Interviewer: What chemical problem does this site on Treponema holo-[acyl-carrier-protein] synthase pose?

Designer: It mixes oily side chains with charged ones and exposed loop backbone, so a binder must cover the former while satisfying the latter. All structures and binding effects here are computed rather than measured.

Interviewer: The target sequence is: MVLGIGVDIVKVQRFNSWIQNRKLVERFFSAEEVKILDSKVGVAQSLAARFAAKEAFGKALGTGIRNFELKEVEVKKDSLGKPFLQVSGAAKKLCETVGVEKIHLSISHEKEYAVAFIVLETA

The starting minibinder is: SDEEVEELLEAEDQEVAEEHKDFLEEYLEELEEMEDTSDNAIDAAGKLHNFVEENKLDAKDIKKIFKKVLKHVKGKPDIFNLIRNLYKSYMEDQ

Structure prediction before any mutation:
Amino acid sequence: MVLGIGVDIVKVQRFNSWIQNRKLVERFFSAEEVKILDSKVGVAQSLAARFAAKEAFGKALGTGIRNFELKEVEVKKDSLGKPFLQVSGAAKKLCETVGVEKIHLSISHEKEYAVAFIVLETA
Amino acid sequence: SDEEVEELLEAEDQEVAEEHKDFLEEYLEELEEMEDTSDNAIDAAGKLHNFVEENKLDAKDIKKIFKKVLKHVKGKPDIFNLIRNLYKSYMEDQ
């Protein structure tokens, strides 16, 4: 059963100034995600996509990003390179309270925009 | 939880240092005119972070400025929540 859906779109260029500011990125992204700053290409695009995913997650819960921190909602990739969310801390507790059993994530991006779509599922 | 933010918003207002008033007034005007979007929240958080770092604000000044900013954007969830996240991150540094 679908508990909620969320979508968010982010302009890639909003992160252009963040690329050079590791302390700023560390405020909102997990330690593992911050390693994106060490990449040679697509850094702003990757940050935008992950930010859109975190926002879409909050929208799917119906709360926005209230009562949890953005870095508690981590975008990871599986062995096939497919992105998925891993939640921790307050975000995880909120999922348990609401009865979220599966989090589905889809990301699409072009040169200028990243979009993320979240489906929260129970049984 | 948001307990730290709730305590900040319930505390008594204190005056911002004179050298920070011009930034704060302009920043609050910008926030007032912003649509509540993820893009604008990203820009707002980045600008506030840069002000804190460039002026080497201590915890007392951070609390004074963030209290006024968060009160101002209570009706703008995207901006509010990103600024709230930033505040909590600074308090963890303490």

Each step makes swaps in the binder and is compared with the running best. First come E53Q and L82R. E53 forms salt bridges with target K23 and R27, while L82 rests against target F28, F51 and L70. Do these swaps weaken predicted binding?

Designer: Yes, greatly, and no reliable pose emerges. Removing a paired charge and pushing arginine into an oily patch could each be costly. We keep the starting design.

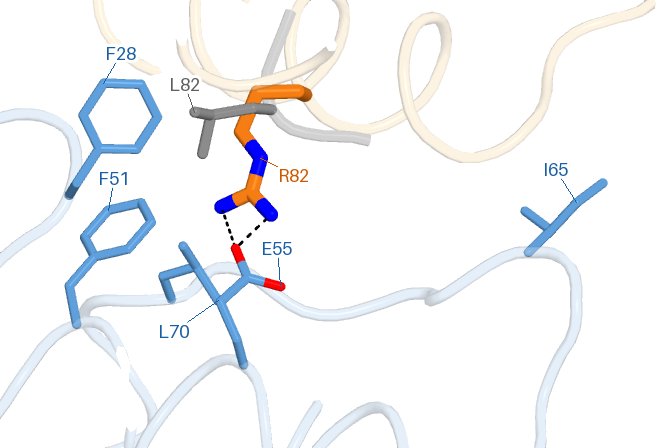
L82R near target F28, F51, E55, I65 and L70, with old side chains gray, new ones orange and target residues blue. Each close-up shows one of several predicted models, with close polar atoms joined by dashes; the text counts only contacts that most of the models share.

Interviewer: D43 makes a salt bridge with target R14, and N81 touches target I65. What's the predicted outcome of D43F with N81Y?

Designer: A reduction. Y81 reaches target R66 too, but F43 meets R14 without a complementary charge, and binder R84 loses its hydrogen bonds to the target backbone. Those polar losses may outweigh the added contact.

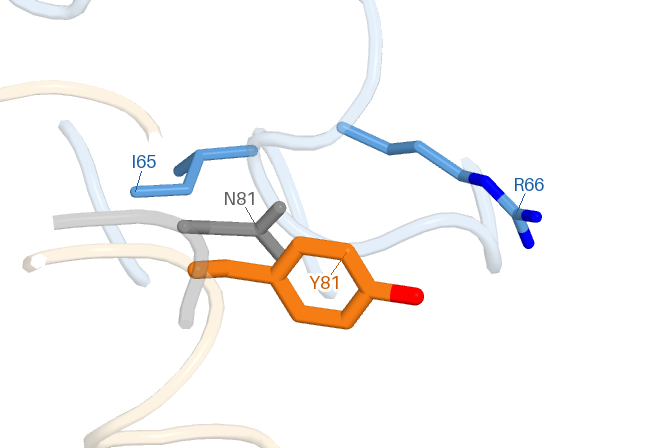
N81Y beside target I65 and R66.

Interviewer: S38 hydrogen-bonds to target D8. Does predicted binding rise after S38T?

Designer: No, it falls. Threonine keeps that bond and adds contact with target F51 and E55, but binder R84 loses its links to target F68 and E69. The extra methyl may subtly disturb how the binder sits.

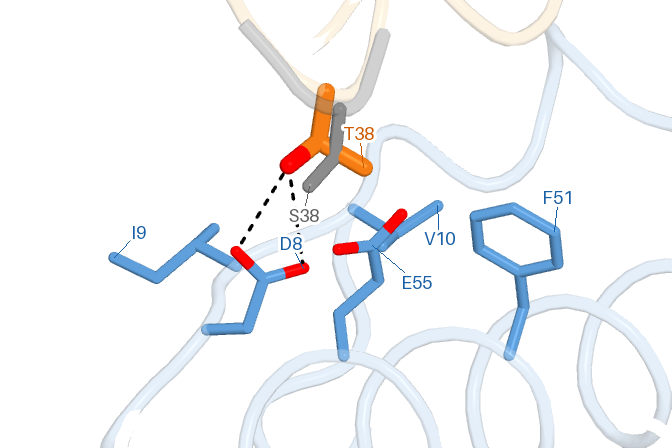
S38T among target D8, I9, V10, F51 and E55.

Interviewer: Y90 lies against target R27. True or false: Y90F changes predicted binding very little.

Designer: False; it improves, so Y90F joins the running best. The ring still meets R27, and binder H49 now does too. The hydroxyl seems dispensable, though the contacts don't fully explain the gain.

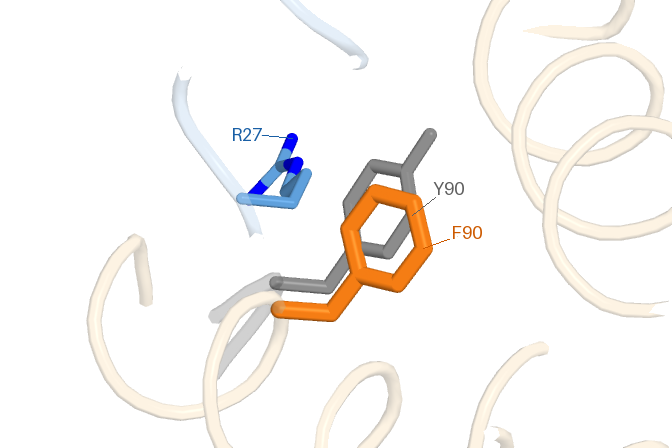
Y90F beside target R27.

Interviewer: Now S38T with L82V, changing the partner of target D8 and the leucine against target F28, F51 and L70. Is the binder expected to be weaker?

Designer: Yes, much weaker. The pose shifts, T38 leaves D8 for target E55 and I65, and V82 retains only F28. Threonine was already unfavorable alone, so I can't pin this on valine.

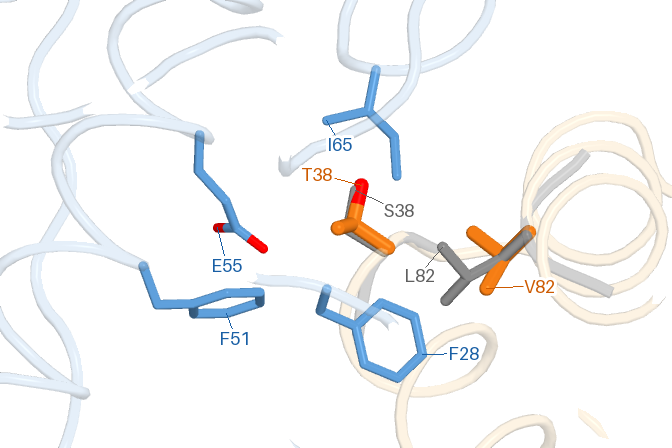
S38T and L82V near target F28, F51, E55 and I65, with the old binder laid onto the new pose.

Interviewer: Loop residue E35 has no steady target contact, and D78 sits near the like charge of target E55. What's the computed outcome of E35P with D78V?

Designer: An improvement, and both carry forward. V78 only grazes E55, plausibly relieving repulsion, and binder H49 gains a hydrogen bond to target R27. P35 stays off the interface but might stiffen its loop. Their contributions can't be separated.

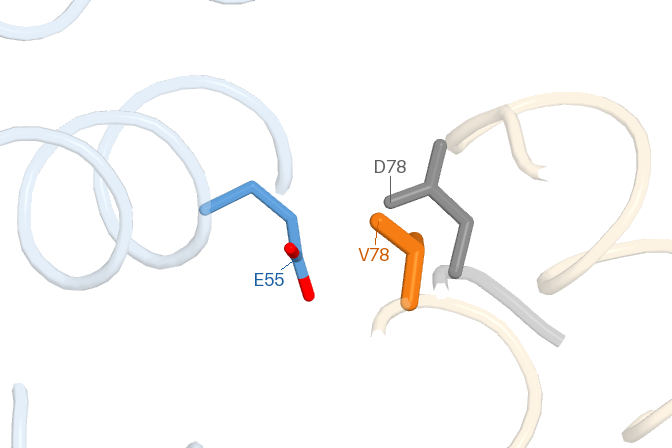
D78V near target E55.

Interviewer: I42 nestles among target R14, F15, W18 and F51, while L86 meets target R27 and F28. Does modelled binding rise after I42L and L86I?

Designer: No, it falls. Both keep their partners and L42 adds F28, but the pose shifts, breaking the hydrogen bonds from binder S38 and D39 to target D8 and K11. Branching probably matters here even when size is conserved.

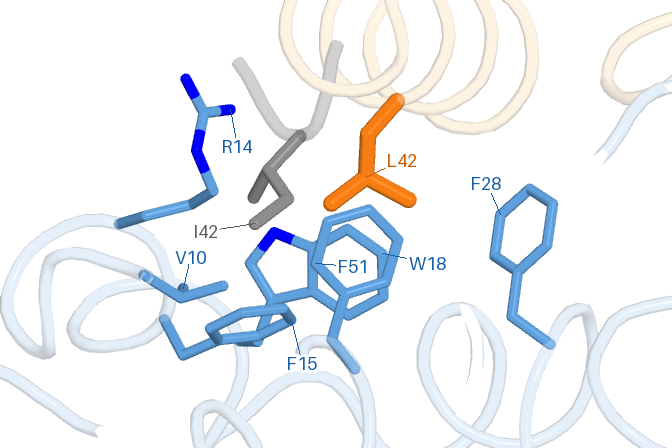
I42L among target V10, R14, F15, W18, F28 and F51.

Interviewer: E53 pairs with target K23 and R27, and F90 touches R27. True or false: E53K with F90W leaves predicted binding about the same.

Designer: False; it deteriorates sharply. W90 still meets R27, but K53 trades the salt bridges for a hydrogen bond to target N21, and the pose moves. Reversing the charge beside basic residues is the likelier cause, though tryptophan may contribute.

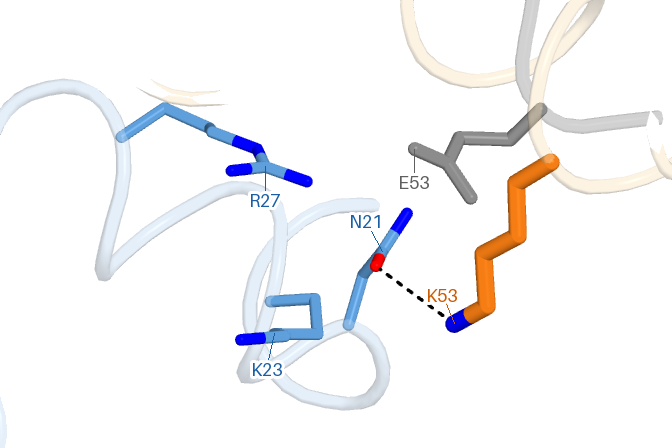
E53K near target N21, K23 and R27.

Interviewer: Next are F90Y, at the ring against target R27, and E92H, where glutamate just brushes target K71. Do they weaken predicted binding?

Designer: Yes. Y90 keeps R27 and H92 hydrogen-bonds to target E69, but binder N85 loses its bond to the R27 backbone. That fits the earlier preference for phenylalanine, although histidine's effect isn't isolated.

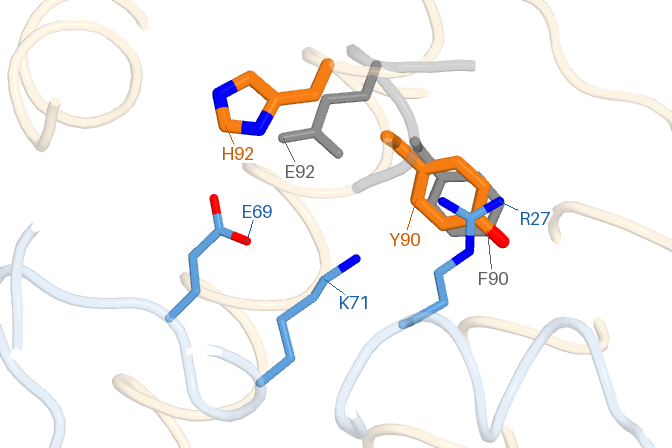
F90Y and E92H near target R27, E69 and K71.

Interviewer: N81 now hydrogen-bonds to the backbone of target G64 and R66, and L82 contacts target F28, F51 and L70. What's the predicted outcome of N81G with L82V?

Designer: An improvement, and both enter the running best. G81 only skims target I65 and R66, and V82 keeps just F28. However, binder F80 now meets R66, and binder D2 hydrogen-bonds to target N67. Smaller side chains may let this target loop settle better. Valine is evidently acceptable in this company.

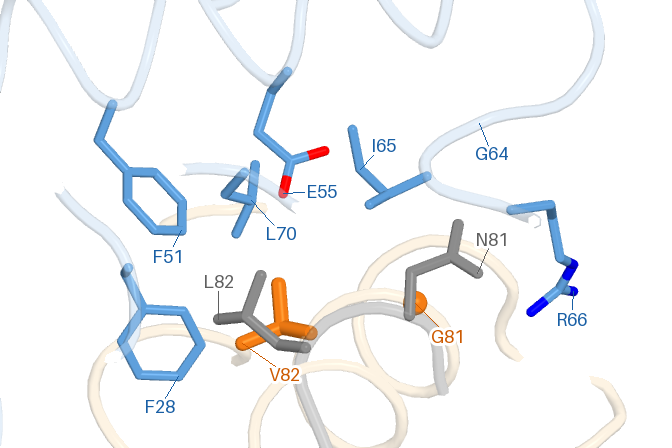
N81G and L82V near target F28, F51, E55, G64, I65, R66 and L70.

Interviewer: I42 contacts target V10, R14, F15, W18 and F51, and L86 contacts target R27 and F28. Does predicted binding rise after I42T and L86H?

Designer: No, it falls steeply, leaving no trustworthy pose. Both swaps put polar groups against aromatic surfaces, probably sacrificing hydrophobic burial.

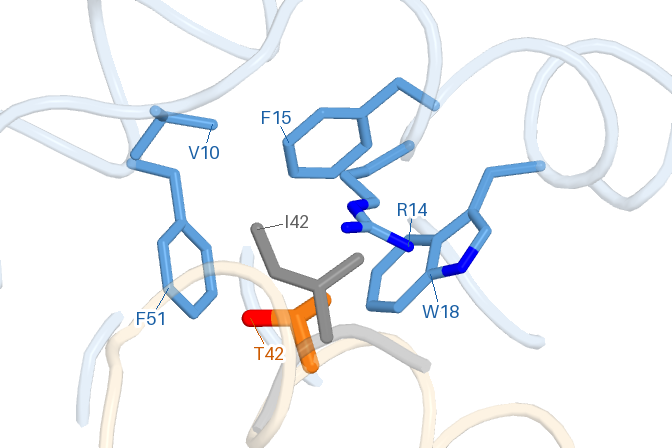
I42T near target V10, R14, F15, W18 and F51, with the variant laid onto the earlier design's pose.

Interviewer: R84 hydrogen-bonds to the backbone of target I65 and F68, leans on target R66 and pairs with target E69. True or false: R84L has little effect on computed binding.

Designer: False; it deteriorates. Leucine hardly reaches R66, and binder D2 loses target N67. Arginine's long, charged, hydrogen-donating side chain appears to secure this loop in a way a hydrocarbon cannot.

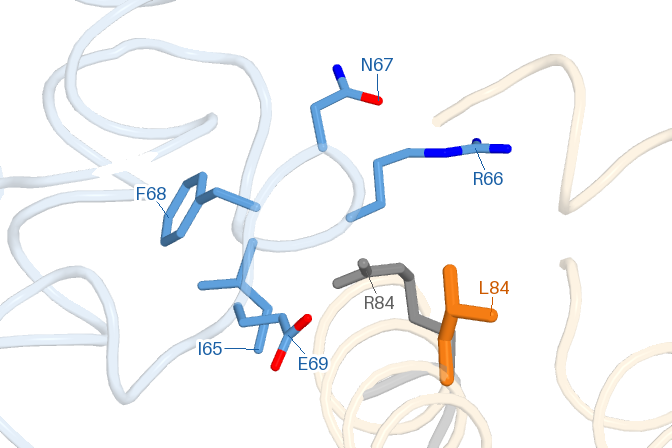
R84L beside target I65, R66, N67, F68 and E69.

Interviewer: N85 hydrogen-bonds to the backbone of target R27 and L70 and touches target F28 and E69. L86 covers R27 and F28. Do N85R and L86V weaken predicted binding?

Designer: Yes, greatly. R85 gains a salt bridge with E69 and bonds to the backbone of target I65 and F68, but loses L70, while V86 loses R27. Arginine may be competing for the partners of binder R84.

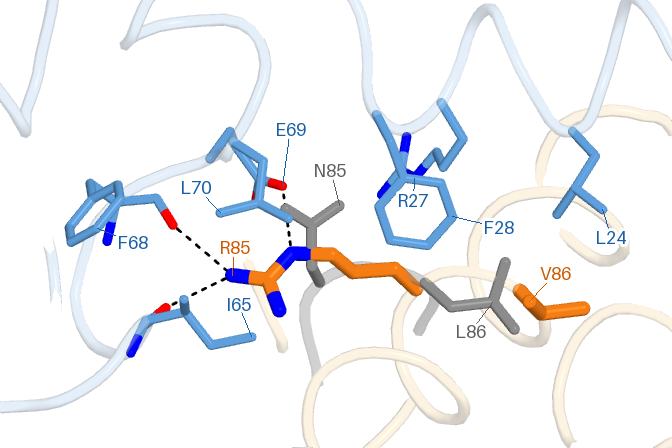
N85R and L86V among target L24, R27, F28, I65, F68, E69 and L70.

Interviewer: H49 lies against target K23, L24 and R27, hydrogen-bonding to R27. G81 skims target I65 and R66. What's the modelled outcome of H49W with G81M?

Designer: A large reduction. W49 spreads to target N21 but loses the R27 bond, and binder N50 loses its bond to N21. M81 reaches target R66, F68 and L70. Added bulk at either position may disrupt the polar fit.

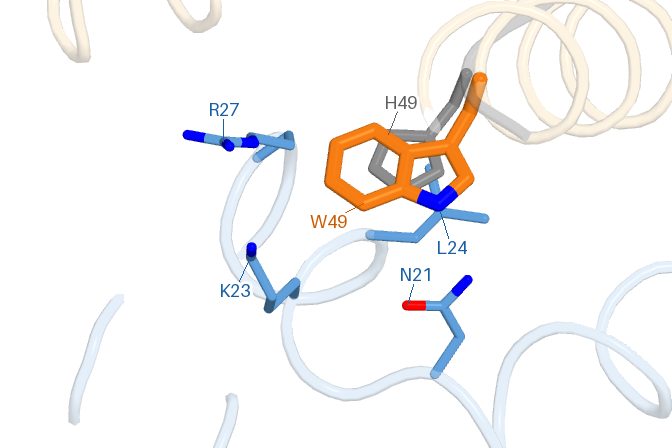
H49W beside target N21, K23, L24 and R27.

Interviewer: D2 hydrogen-bonds to target N67, near the like charge of target E69. N85 links the backbone of target R27 and L70. Does predicted binding rise after D2S and N85K?

Designer: No, it falls a long way. S2 has no steady contact. K85 bonds instead to the backbone of target I65 and F68, while binder R84 loses F68 and its E69 salt bridge. Again, a long cation at 85 seems to intrude, though the change at D2 may also count.

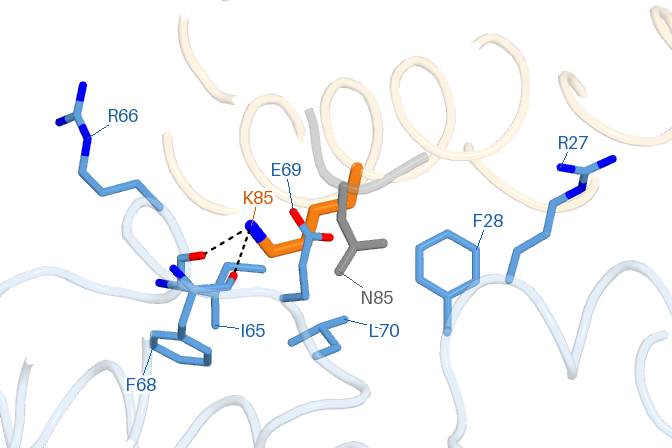
N85K among target R27, F28, I65, R66, F68, E69 and L70.

Interviewer: D2 holds target N67, and I42 sits among target V10, R14, F15, W18 and F51. True or false: D2Y with I42W hardly changes predicted binding.

Designer: False; it deteriorates greatly. Y2 finds no lasting partner. W42 leaves V10 and R14 and extends toward target F28, E55 and L70, while binder H49 and N85 lose hydrogen bonds to target R27. Tryptophan may be too large, but either swap could be responsible.

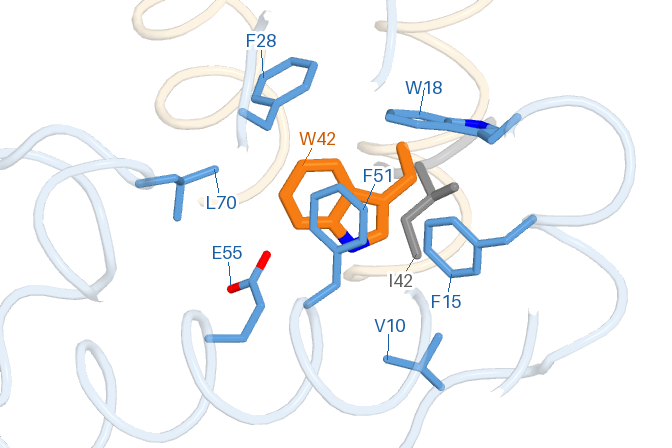
I42W among target V10, F15, W18, F28, F51, E55 and L70.

Interviewer: R84 grips the target's I65 to E69 loop, and D93 forms a salt bridge with target R27. Do R84Q and D93L weaken predicted binding?

Designer: Yes, by a wide margin. Q84 keeps only its contact with target R66, and L93 has no steady partner. Losing both charge pairs and the loop hydrogen bonds probably explains it.

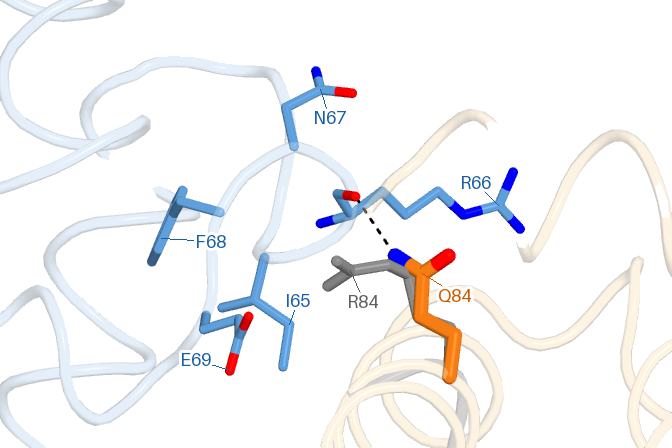
R84Q beside target I65, R66, N67, F68 and E69.

Interviewer: Which design is best overall?

Designer: The one carrying E35P, D78V, N81G, L82V and Y90F. It has a confidently modelled interface and is predicted to bind far better than the start.

Its sequence is: SDEEVEELLEAEDQEVAEEHKDFLEEYLEELEEMPDTSDNAIDAAGKLHNFVEENKLDAKDIKKIFKKVLKHVKGKPVIFGVIRNLYKSFMEDQ

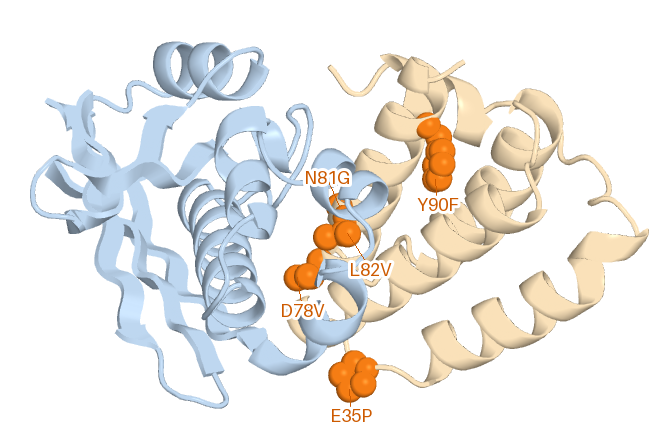
The final complex, with the target pale blue, the binder pale orange and side chains that differ from the start as orange spheres.

Interviewer: So what does this target want from a binder?

Designer: The predictions favor closely fitted hydrophobic side chains: I42 against target F15, W18 and F51, with V82 and L86 against target F28. Around them, they favor acids at binder positions 43, 53 and 93, facing target R14, K23 and R27. Binder H49 and N85 supply hydrogen bonds, R84 holds the target's loop backbone and E69, and D2 meets target N67.

Single swaps support arginine at 84, serine over threonine at 38, and phenylalanine over tyrosine at 90. The rest is less certain because it rests on paired swaps. These favor a neutral residue at 78 near target E55, and glycine at 81 alongside valine at 82. They argue against polar or oversized groups in the oily patch, a positive charge at 53 and long cations at 85. Above all, the predictions disfavor extra contact that costs established hydrogen bonds and salt bridges.